Tuning a minibinder against a sigma factor domain

The target, from an Amycolatopsis RNA polymerase sigma factor 70 region 4 type 2 domain-containing protein: MSLRKRYYVELARFAVKLGASVPDARAFADDAVAELVVRPLKDPGRDPVRNERPWLYRTVRQMVMSARRHRQRFDDRDIGQLGDRLCQTTWGAPDLHLEAVETLRAIGALPEDQAHAVTLSVAGHSMDTIAEILDISVSAAKQRVSRGRRRLLANLEGRDR

The starting binder, 67 residues long: MSKEKEERLKKLLNIFEEGAKEIEEELEKEKPDPKFSREQQKNLAELLKEAIELTKTRLKKVKKENQ

The two are predicted to dock like this:
Amino acid sequence: MSLRKRYYVELARFAVKLGASVPDARAFADDAVAELVVRPLKDPGRDPVRNERPWLYRTVRQMVMSARRHRQRFDDRDIGQLGDRLCQTTWGAPDLHLEAVETLRAIGALPEDQAHAVTLSVAGHSMDTIAEILDISVSAAKQRVSRGRRRLLANLEGRDR
Amino acid sequence: MSKEKEERLKKLLNIFEEGAKEIEEELEKEKPDPKFSREQQKNLAELLKEAIELTKTRLKKVKKENQ
Repeated sequence: MSLRKRYYVELARFAVKLGASVPDARAFADDAVAELVVRPLKDPGRDPVRNERPWLYRTVRQMVMSARRHRQRFDDRDIGQLGDRLCQTTWGAPDLHLEAVETLRAIGALPEDQAHAVTLSVAGHSMDTIAEILDISVSAAKQRVSRGRRRLLANLEGRDR
Repeated sequence: MSKEKEERLKKLLNIFEEGAKEIEEELEKEKPDPKFSREQQKNLAELLKEAIELTKTRLKKVKKENQ
């Protein structure tokens, strides 16, 4: 049985219990399982995770707490006011206003480390430069950018129904 | 239906691009925006840059699906 089948549901429930939205909780659970799976492939010399369940729970908790710290820079009122400014009601598209606000909120919900890496990638920095700025390996920078972008797309595509 | 999503994403991209331009122009002025401090404006400008790139990625995906 795959690690995802074994742990995904309980990890997502745990994230919701910590205050994450359901889409965020699903993403956190997926990301935590993925991190455990790729860890020995990325760094074969690193000691293996001895107790996977406590490690996964700690990882999900860290993701939830990081997302809360990122949101503290942008409370929902500030994002809503930005959305109102961008979409002024005279443009006549209230559903477009909602989509703009939801897009900004999805970005604001990223774990801080992923948000920083995605922001630097958007600014046009190479992965080598991002790694230097953040004082992390190039592999870690690539992973943070990839995870942040994937998570944003999953959240927004899940809402397009 | 997918073509309607493509048109919506184009409009959304324009909103974020015009908003980012406006905020960056406000950052160059001496008078701060009364609703946002300079630090908030800088952070919101970065948030809008991320929204622009995300929307471009979504638009590329929808354009391929419409082919």

The site is mostly helical. The binder's two helices cover a hydrophobic surface that includes target Phe74, Leu82, Leu86, Leu104, Ile107 and Leu153, bordered by charged Arg85, Glu99 and Glu157. All structures and effects here are computed, and none has been confirmed by experiment.

The starting design is the first current lead, and each candidate is built on and compared with the current lead. Replaced residues belong to the binder, and the partners they touch belong to the target.

The first candidate is I15Q/I23V. Ile15 packs against Leu86, Cys87 and Leu96, while Ile23 grazes Leu82. The computed result is much weaker binding. No reliable pose emerges, so contacts cannot tell us which replacement is responsible.

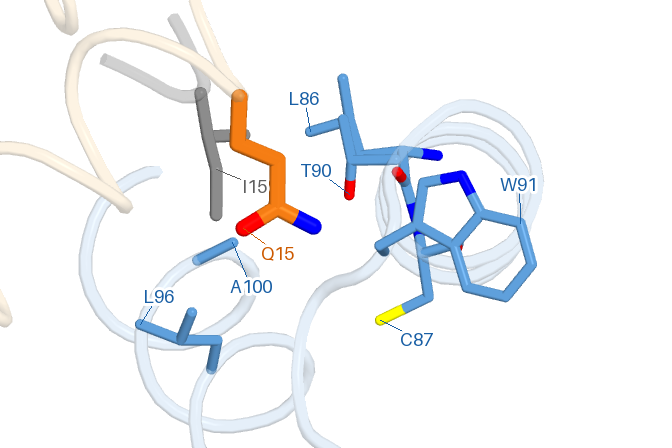
I15Q near Leu86, Cys87 and Leu96, with the old side chain gray, the new one orange and target residues blue. Dashes in these pictures mark polar contacts in a single prediction; a bond that most other predictions lack is treated as absent in the text.

In R8H/L9H, Arg8 starts with a salt bridge to Glu99, which Leu9 only brushes. With this pair, the binder is predicted to bind less avidly. His8 hydrogen-bonds to Glu99 and touches Asp95 and Leu96, but a mostly neutral histidine probably substitutes poorly for a full charge.

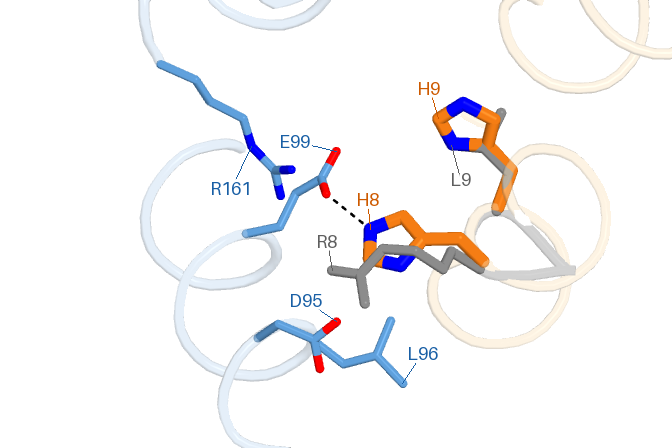
R8H/L9H near Asp95, Leu96 and Glu99, with the old binder laid onto the new pose.

Next comes I23A/E50D/R58N. Ile23 grazes Leu82, Glu50 hydrogen-bonds to Thr119, and Arg58 pairs with Glu99, Glu157 and Asp160. Binding drops steeply, per the model. The pose is again uncertain; shorter side chains may miss those polar partners, or Ile23 may support the binder's own fold.

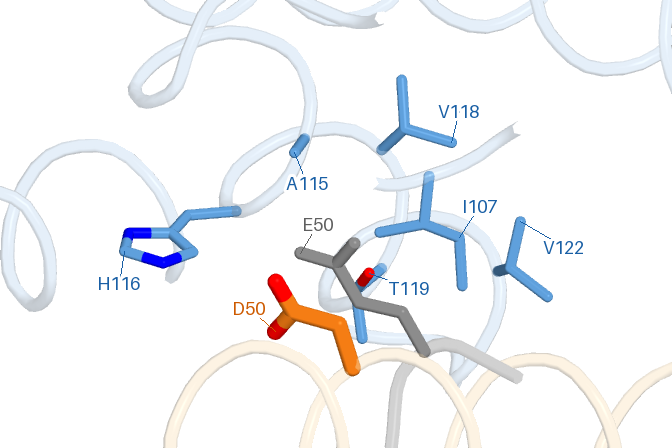
E50D near Ile107, Val118 and Thr119.

D33N/E46Q neutralizes two acids: Asp33, paired with Arg85, and Glu46, resting on Thr119. Once these are introduced, the modelled interaction weakens. Asn33 hardly reaches Arg85 and Gln46 only skims Arg73, so either lost contact could contribute.

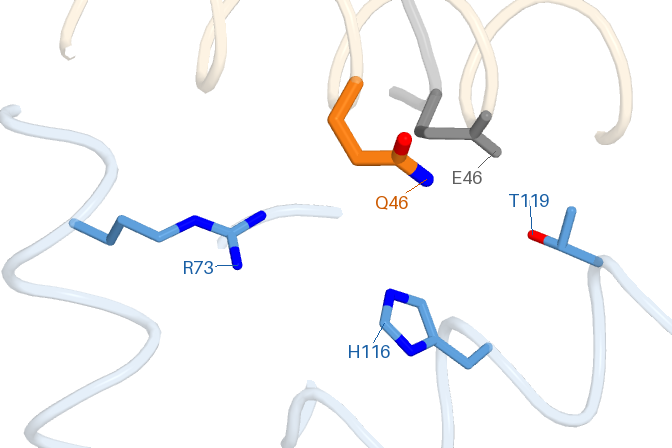
E46Q near Arg73 and Thr119.

E50H/E53R replaces Glu50, on Ile107, Val118 and Thr119, and Glu53, on Val122. Introduce both and you get essentially no shift in predicted binding. His50 keeps a hydrogen bond to Thr119 and Arg53 still covers Val122, suggesting that neither contact requires an acid. The current lead stays.

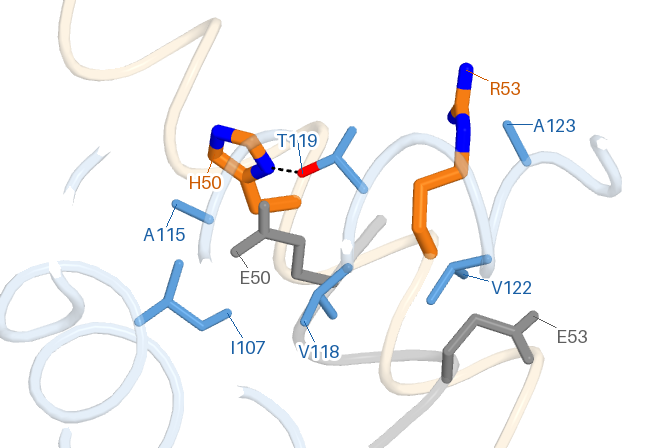
E50H/E53R near Ile107, Thr119 and Val122.

In R8V/K49V/L54Y, Arg8 pairs with Glu99, Lys49 brushes Val122, and Leu54 nestles among Ile107, Leu152, Leu153 and Leu156. The calculation gives weaker binding. Val8 loses the salt bridge, Val49 meets Lys17 and Thr119, and Tyr54 misses Leu153. The binder also shifts, perhaps to accommodate the ring.

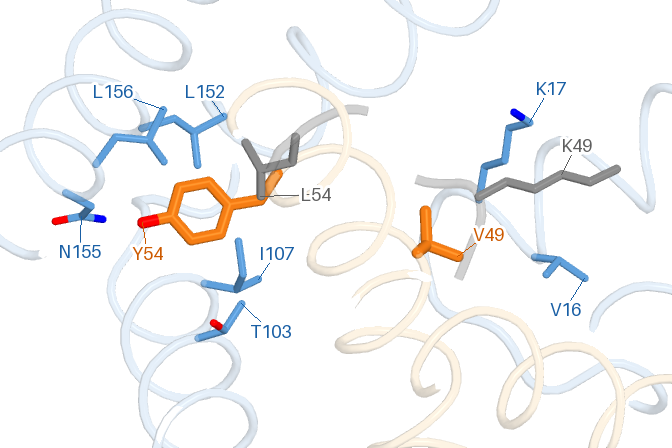
L54Y/K49V near Lys17, Ile107, Leu152 and Leu156.

L44E/L48A/K49L alters Leu44, on Phe74 and Leu82, Leu48, on Leu82 and Leu86, and the peripheral Lys49. The model suggests this binder may well bind less avidly. Its pose moves, Ala48 scarcely reaches Leu82, and Leu49 has no lasting partner. Glu44 pairs with Arg85, which apparently cannot repay the lost hydrophobic packing.

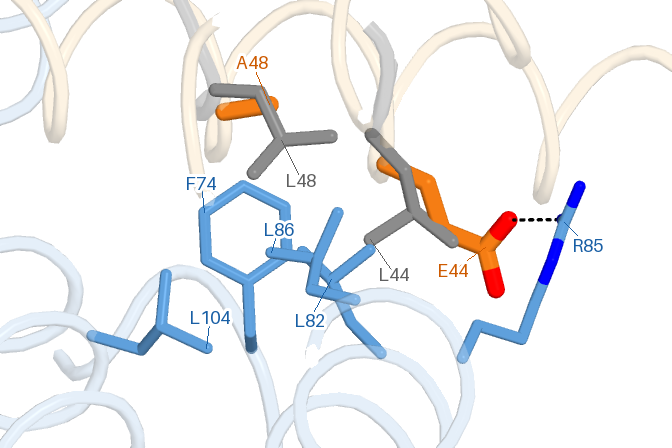
L44E/L48A near Phe74, Leu82, Arg85 and Leu86.

The next candidate is I15Q/K42Y/L44Y. Ile15 sits on Leu86, Cys87 and Leu96, Lys42 has no stable partner, and Leu44 covers Phe74 and Leu82. Binding rises sharply, per the model, and this becomes the current lead. Gln15 hydrogen-bonds to Thr90, Tyr42 spreads over Ala12, Arg13, Val16 and Val22, and Tyr44 hydrogen-bonds to the Asp78 backbone while still touching Leu82.

Tyrosine offers both a broad face and a polar tip, and the added surface plausibly helps, though no replacement is tested alone. I15Q also appeared in the first candidate, so its effect evidently depends on its companions.

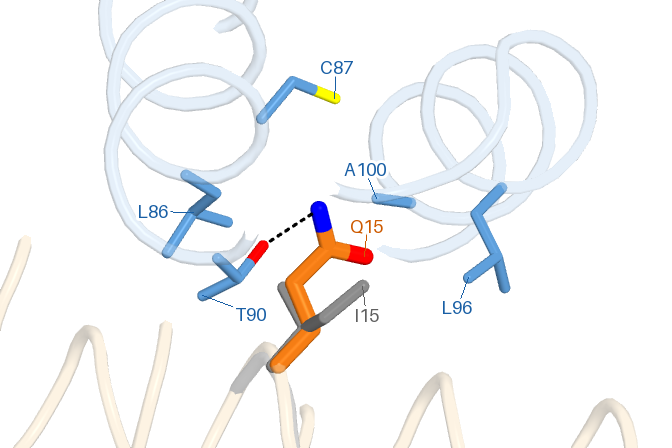
I15Q near Leu86, Cys87 and Thr90, with the old binder laid onto the new pose.

A45Q/E53L/L54W changes Ala45, against Arg13, Glu53, against Val122, and Leu54, in its leucine-lined pocket. Once these are in, the predicted interaction weakens greatly. Gln45 leaves Arg13, Leu53 keeps Val122, and Trp54 trades Leu156 for Arg149. Like tyrosine, tryptophan may be too bulky here.

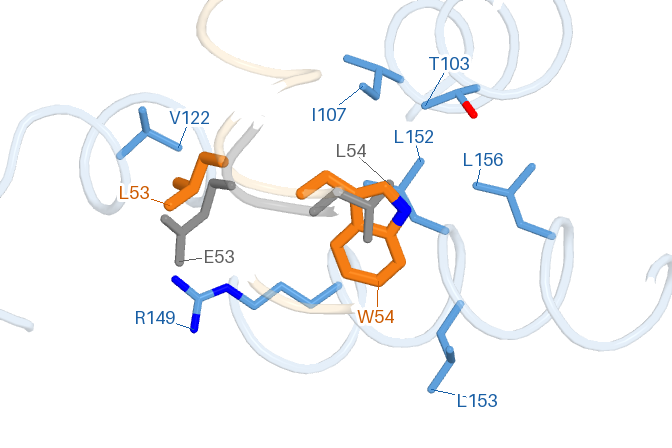
L54W/E53L near Ile107, Val122, Arg149 and Leu152.

In F16L/D33Q/E46D, Phe16 lies among Leu86, Ala100, Thr103 and Leu104, Asp33 is currently unpaired, and Glu46 pairs with Arg13. Introduce them and you get a large decline in computed binding. Gln33 stays unpaired and Asp46 turns to Lys17. Leu16 only brushes Leu86, so an underfilled pocket is a likely cause.

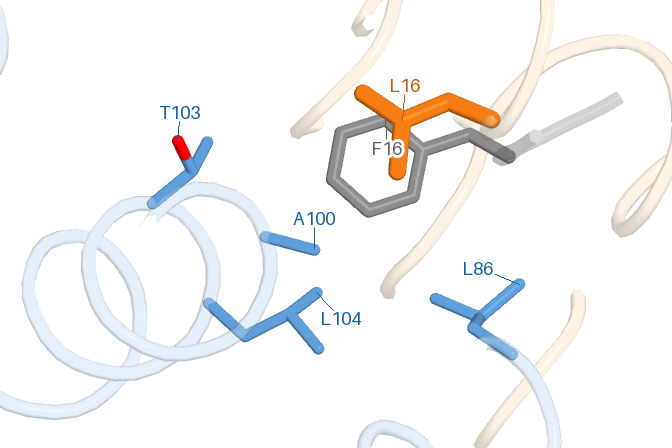
F16L near Leu86, Ala100, Thr103 and Leu104.

E46S/E53D shortens Glu46, paired with Arg13, and Glu53, lying on Val122. Tighter binding is computed, making this the current lead. Ser46 still touches Arg13, while Asp53 keeps Val122 and gains a salt bridge to Arg149. That bridge may explain the gain, though binder Lys5 also recovers its pairing with target Glu157.

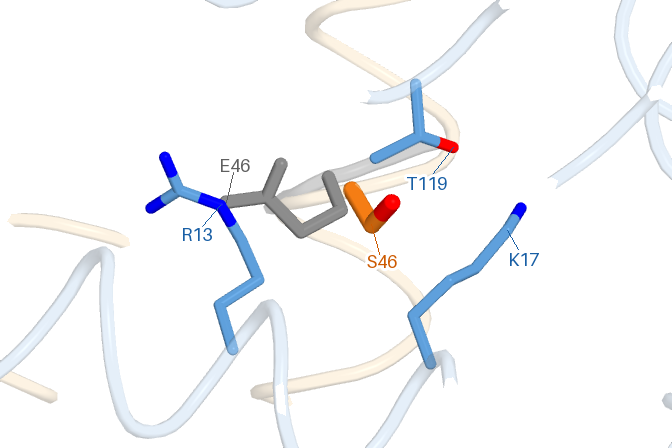
E46S near Arg13, Lys17 and Thr119.

E30A/D33H edits the binder's loop, where Glu30 skims Arg4 and Tyr8, and Asp33 again pairs with Arg85. With these, the binder is expected to bind less avidly. Ala30 loses touch and His33 barely meets Arg85. Removing acids near target arginines probably costs attraction.

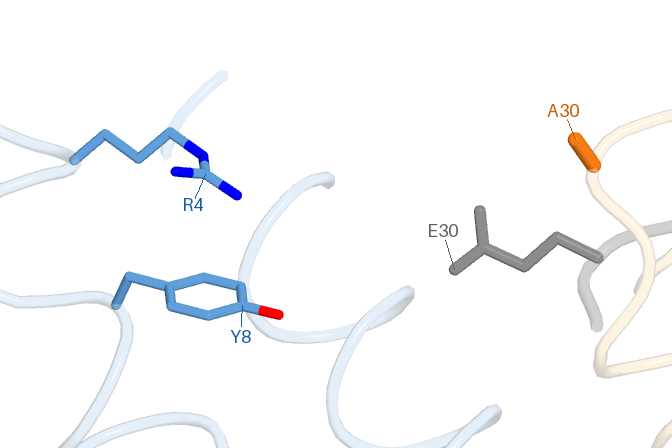
E30A near Arg4 and Tyr8.

Now take L12V/Y44W/T55L. Leu12 covers Leu96, Glu99 and Ala100, Tyr44 lies on Phe74, Asp78 and Leu82, and Thr55 grazes Thr103. Modelled binding drops heavily. Leu55 settles on Thr103 and Trp44 adds Gln81 and Arg85, but leaves Phe74, while Val12 retains only Glu99. The hydrophobic contacts lost may outweigh those gained.

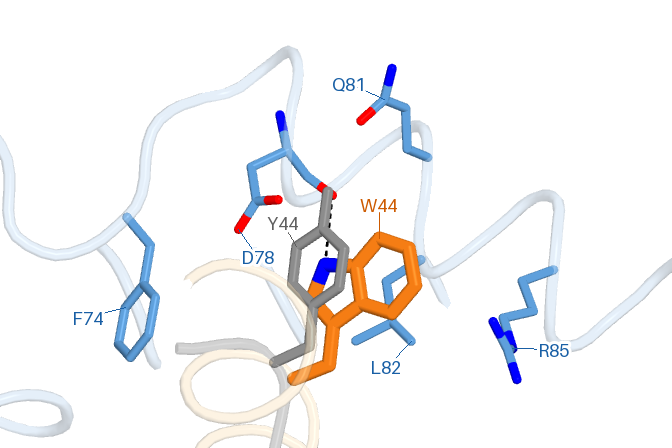
Y44W near Phe74, Asp78, Leu82 and Arg85.

N43F/K49D/L54R replaces Asn43, on Phe74, Lys49, beside the like-charged Arg13, and Leu54, among three leucines. Once it is introduced, the computed interaction weakens drastically. No dependable pose remains to inspect, but burying arginine among leucines is a plausible cause.

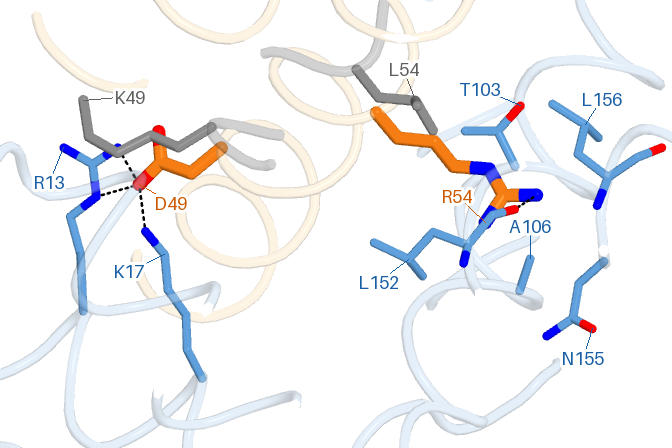
L54R/K49D near Arg13, Lys17, Leu152 and Leu156.

In Y44I/A45G, Tyr44 spans Phe74, Asp78 and Leu82, and Ala45 just reaches Arg13. Introduce the pair and predicted binding declines. Ile44 holds only Leu82, lacking the ring's reach and the backbone hydrogen bond. Gly45 still grazes Arg13 but may loosen the helix.

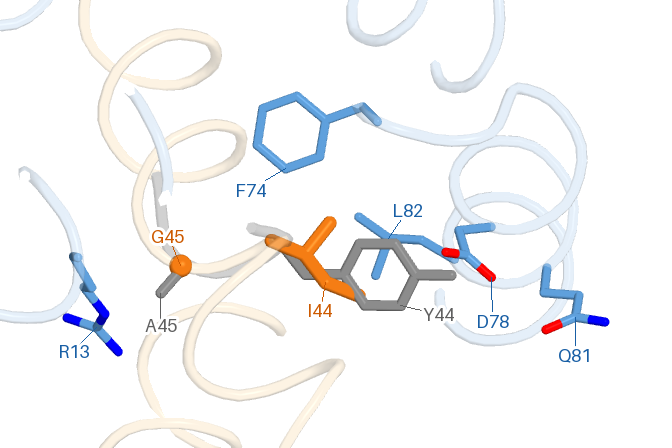
Y44I/A45G near Arg13, Phe74, Asp78 and Leu82.

E18L/E39M/Y42Q changes two marginal residues, Glu18 near Thr89 and Glu39 near Val22 and Gln72, along with Tyr42, which covers its patch and now hydrogen-bonds to Arg26. Weaker binding is computed. None of the new side chains holds a lasting contact, and the tyrosine's packing is probably the largest loss.

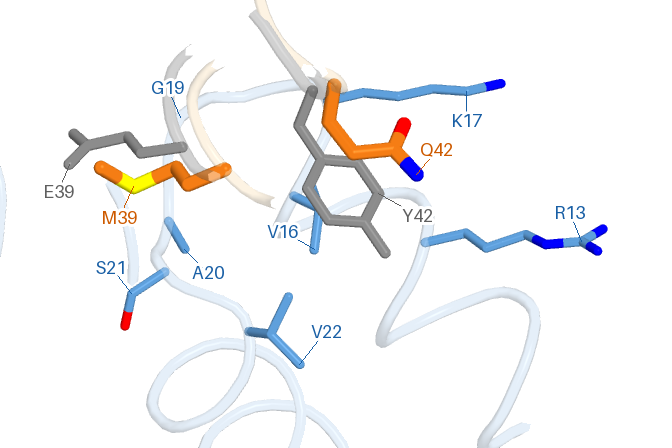
Y42Q/E39M near Arg13, Val16 and Val22.

In D33R/N43K/Y44D, Asp33 pairs with Arg85, while Asn43 and Tyr44 both touch Phe74. By prediction, this binder may well bind less avidly. Arg33 finds no partner and Lys43 keeps Phe74. Asp44 pairs with Arg85 but gives up Phe74 and Asp78; as with Glu44, charge seems a poor trade for packing.

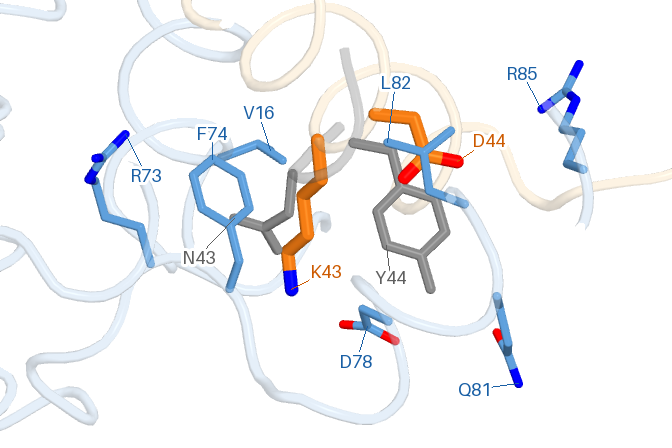
Y44D/N43K near Phe74, Asp78, Leu82 and Arg85.

F16L/E18D/N43Q alters Phe16 in its pocket, Glu18 near Thr89 and Asn43 on Phe74. Binding falls steeply, per the model. Asp18 loses contact, Gln43 moves to Val16, and Leu16 again barely reaches Leu86. Two large losses with different companions point toward F16L without isolating it.

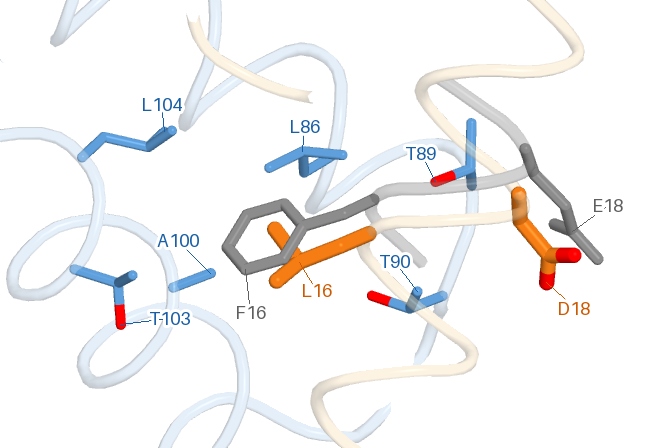
F16L/E18D near Leu86, Thr89, Ala100 and Leu104.

E26L/E28I/Y42L replaces Glu26, paired with Arg85, Glu28, on Val9, and the broadly packed Tyr42. Once these are introduced, the modelled interaction weakens greatly. Leu26 loses Arg85, Ile28 barely meets Val9, and Leu42 keeps Ala12, Val16 and Val22 but neither Arg13 nor Arg26. Hydrophobic packing alone seems insufficient at this arginine-rich edge.

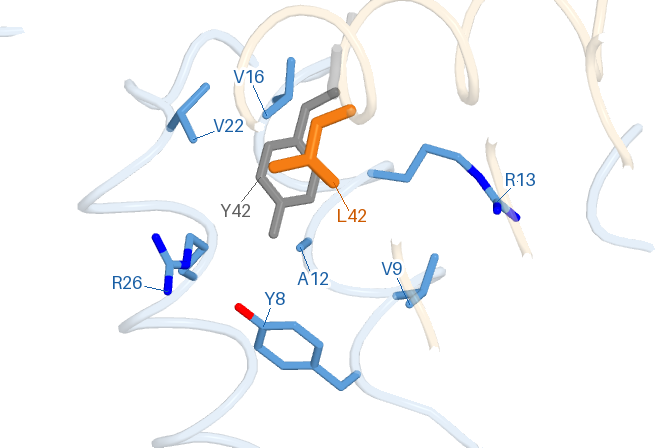
Y42L near Ala12, Arg13, Val16, Val22 and Arg26.

The best design carries I15Q/K42Y/L44Y/E46S/E53D, and is predicted to bind far better than the start, with a confidently modelled interface.

Its sequence: MSKEKEERLKKLLNQFEEGAKEIEEELEKEKPDPKFSREQQYNYASLLKEAIDLTKTRLKKVKKENQ

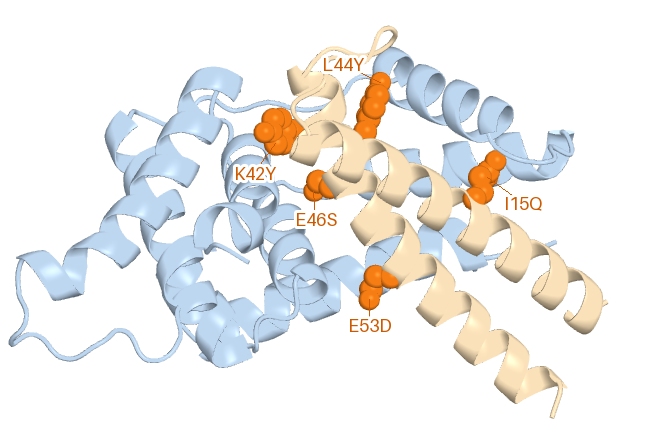
The final complex, with the target pale blue, the binder pale orange and side chains that differ from the start as orange spheres.

What does this target want? With the caution that replacements always came in groups, the predictions favor a closely fitted hydrophobic core: binder Phe16 against target Ala100 and Leu104, and binder leucines at 12, 48 and 54, the last among target Leu152, Leu153 and Leu156. They also favor two binder tyrosines that combine packing with hydrogen bonds, Tyr42 over target Ala12, Val16 and Val22, and Tyr44 between target Phe74, Asp78 and Leu82.

Around that core, they favor complementary polar groups. Binder Arg8 and Arg58 meet target Glu99 and Glu157, binder acids at 22, 26 and 33 face target Arg85, and binder Asp53 meets target Arg149. Binder Gln15 and Glu50 hydrogen-bond to target Thr90 and Thr119, respectively.

The predictions argue against shrinking binder positions 12, 16, 23 or 48, putting a ring or a charge at 54, and exchanging either tyrosine for a smaller side chain, even one that gains a salt bridge.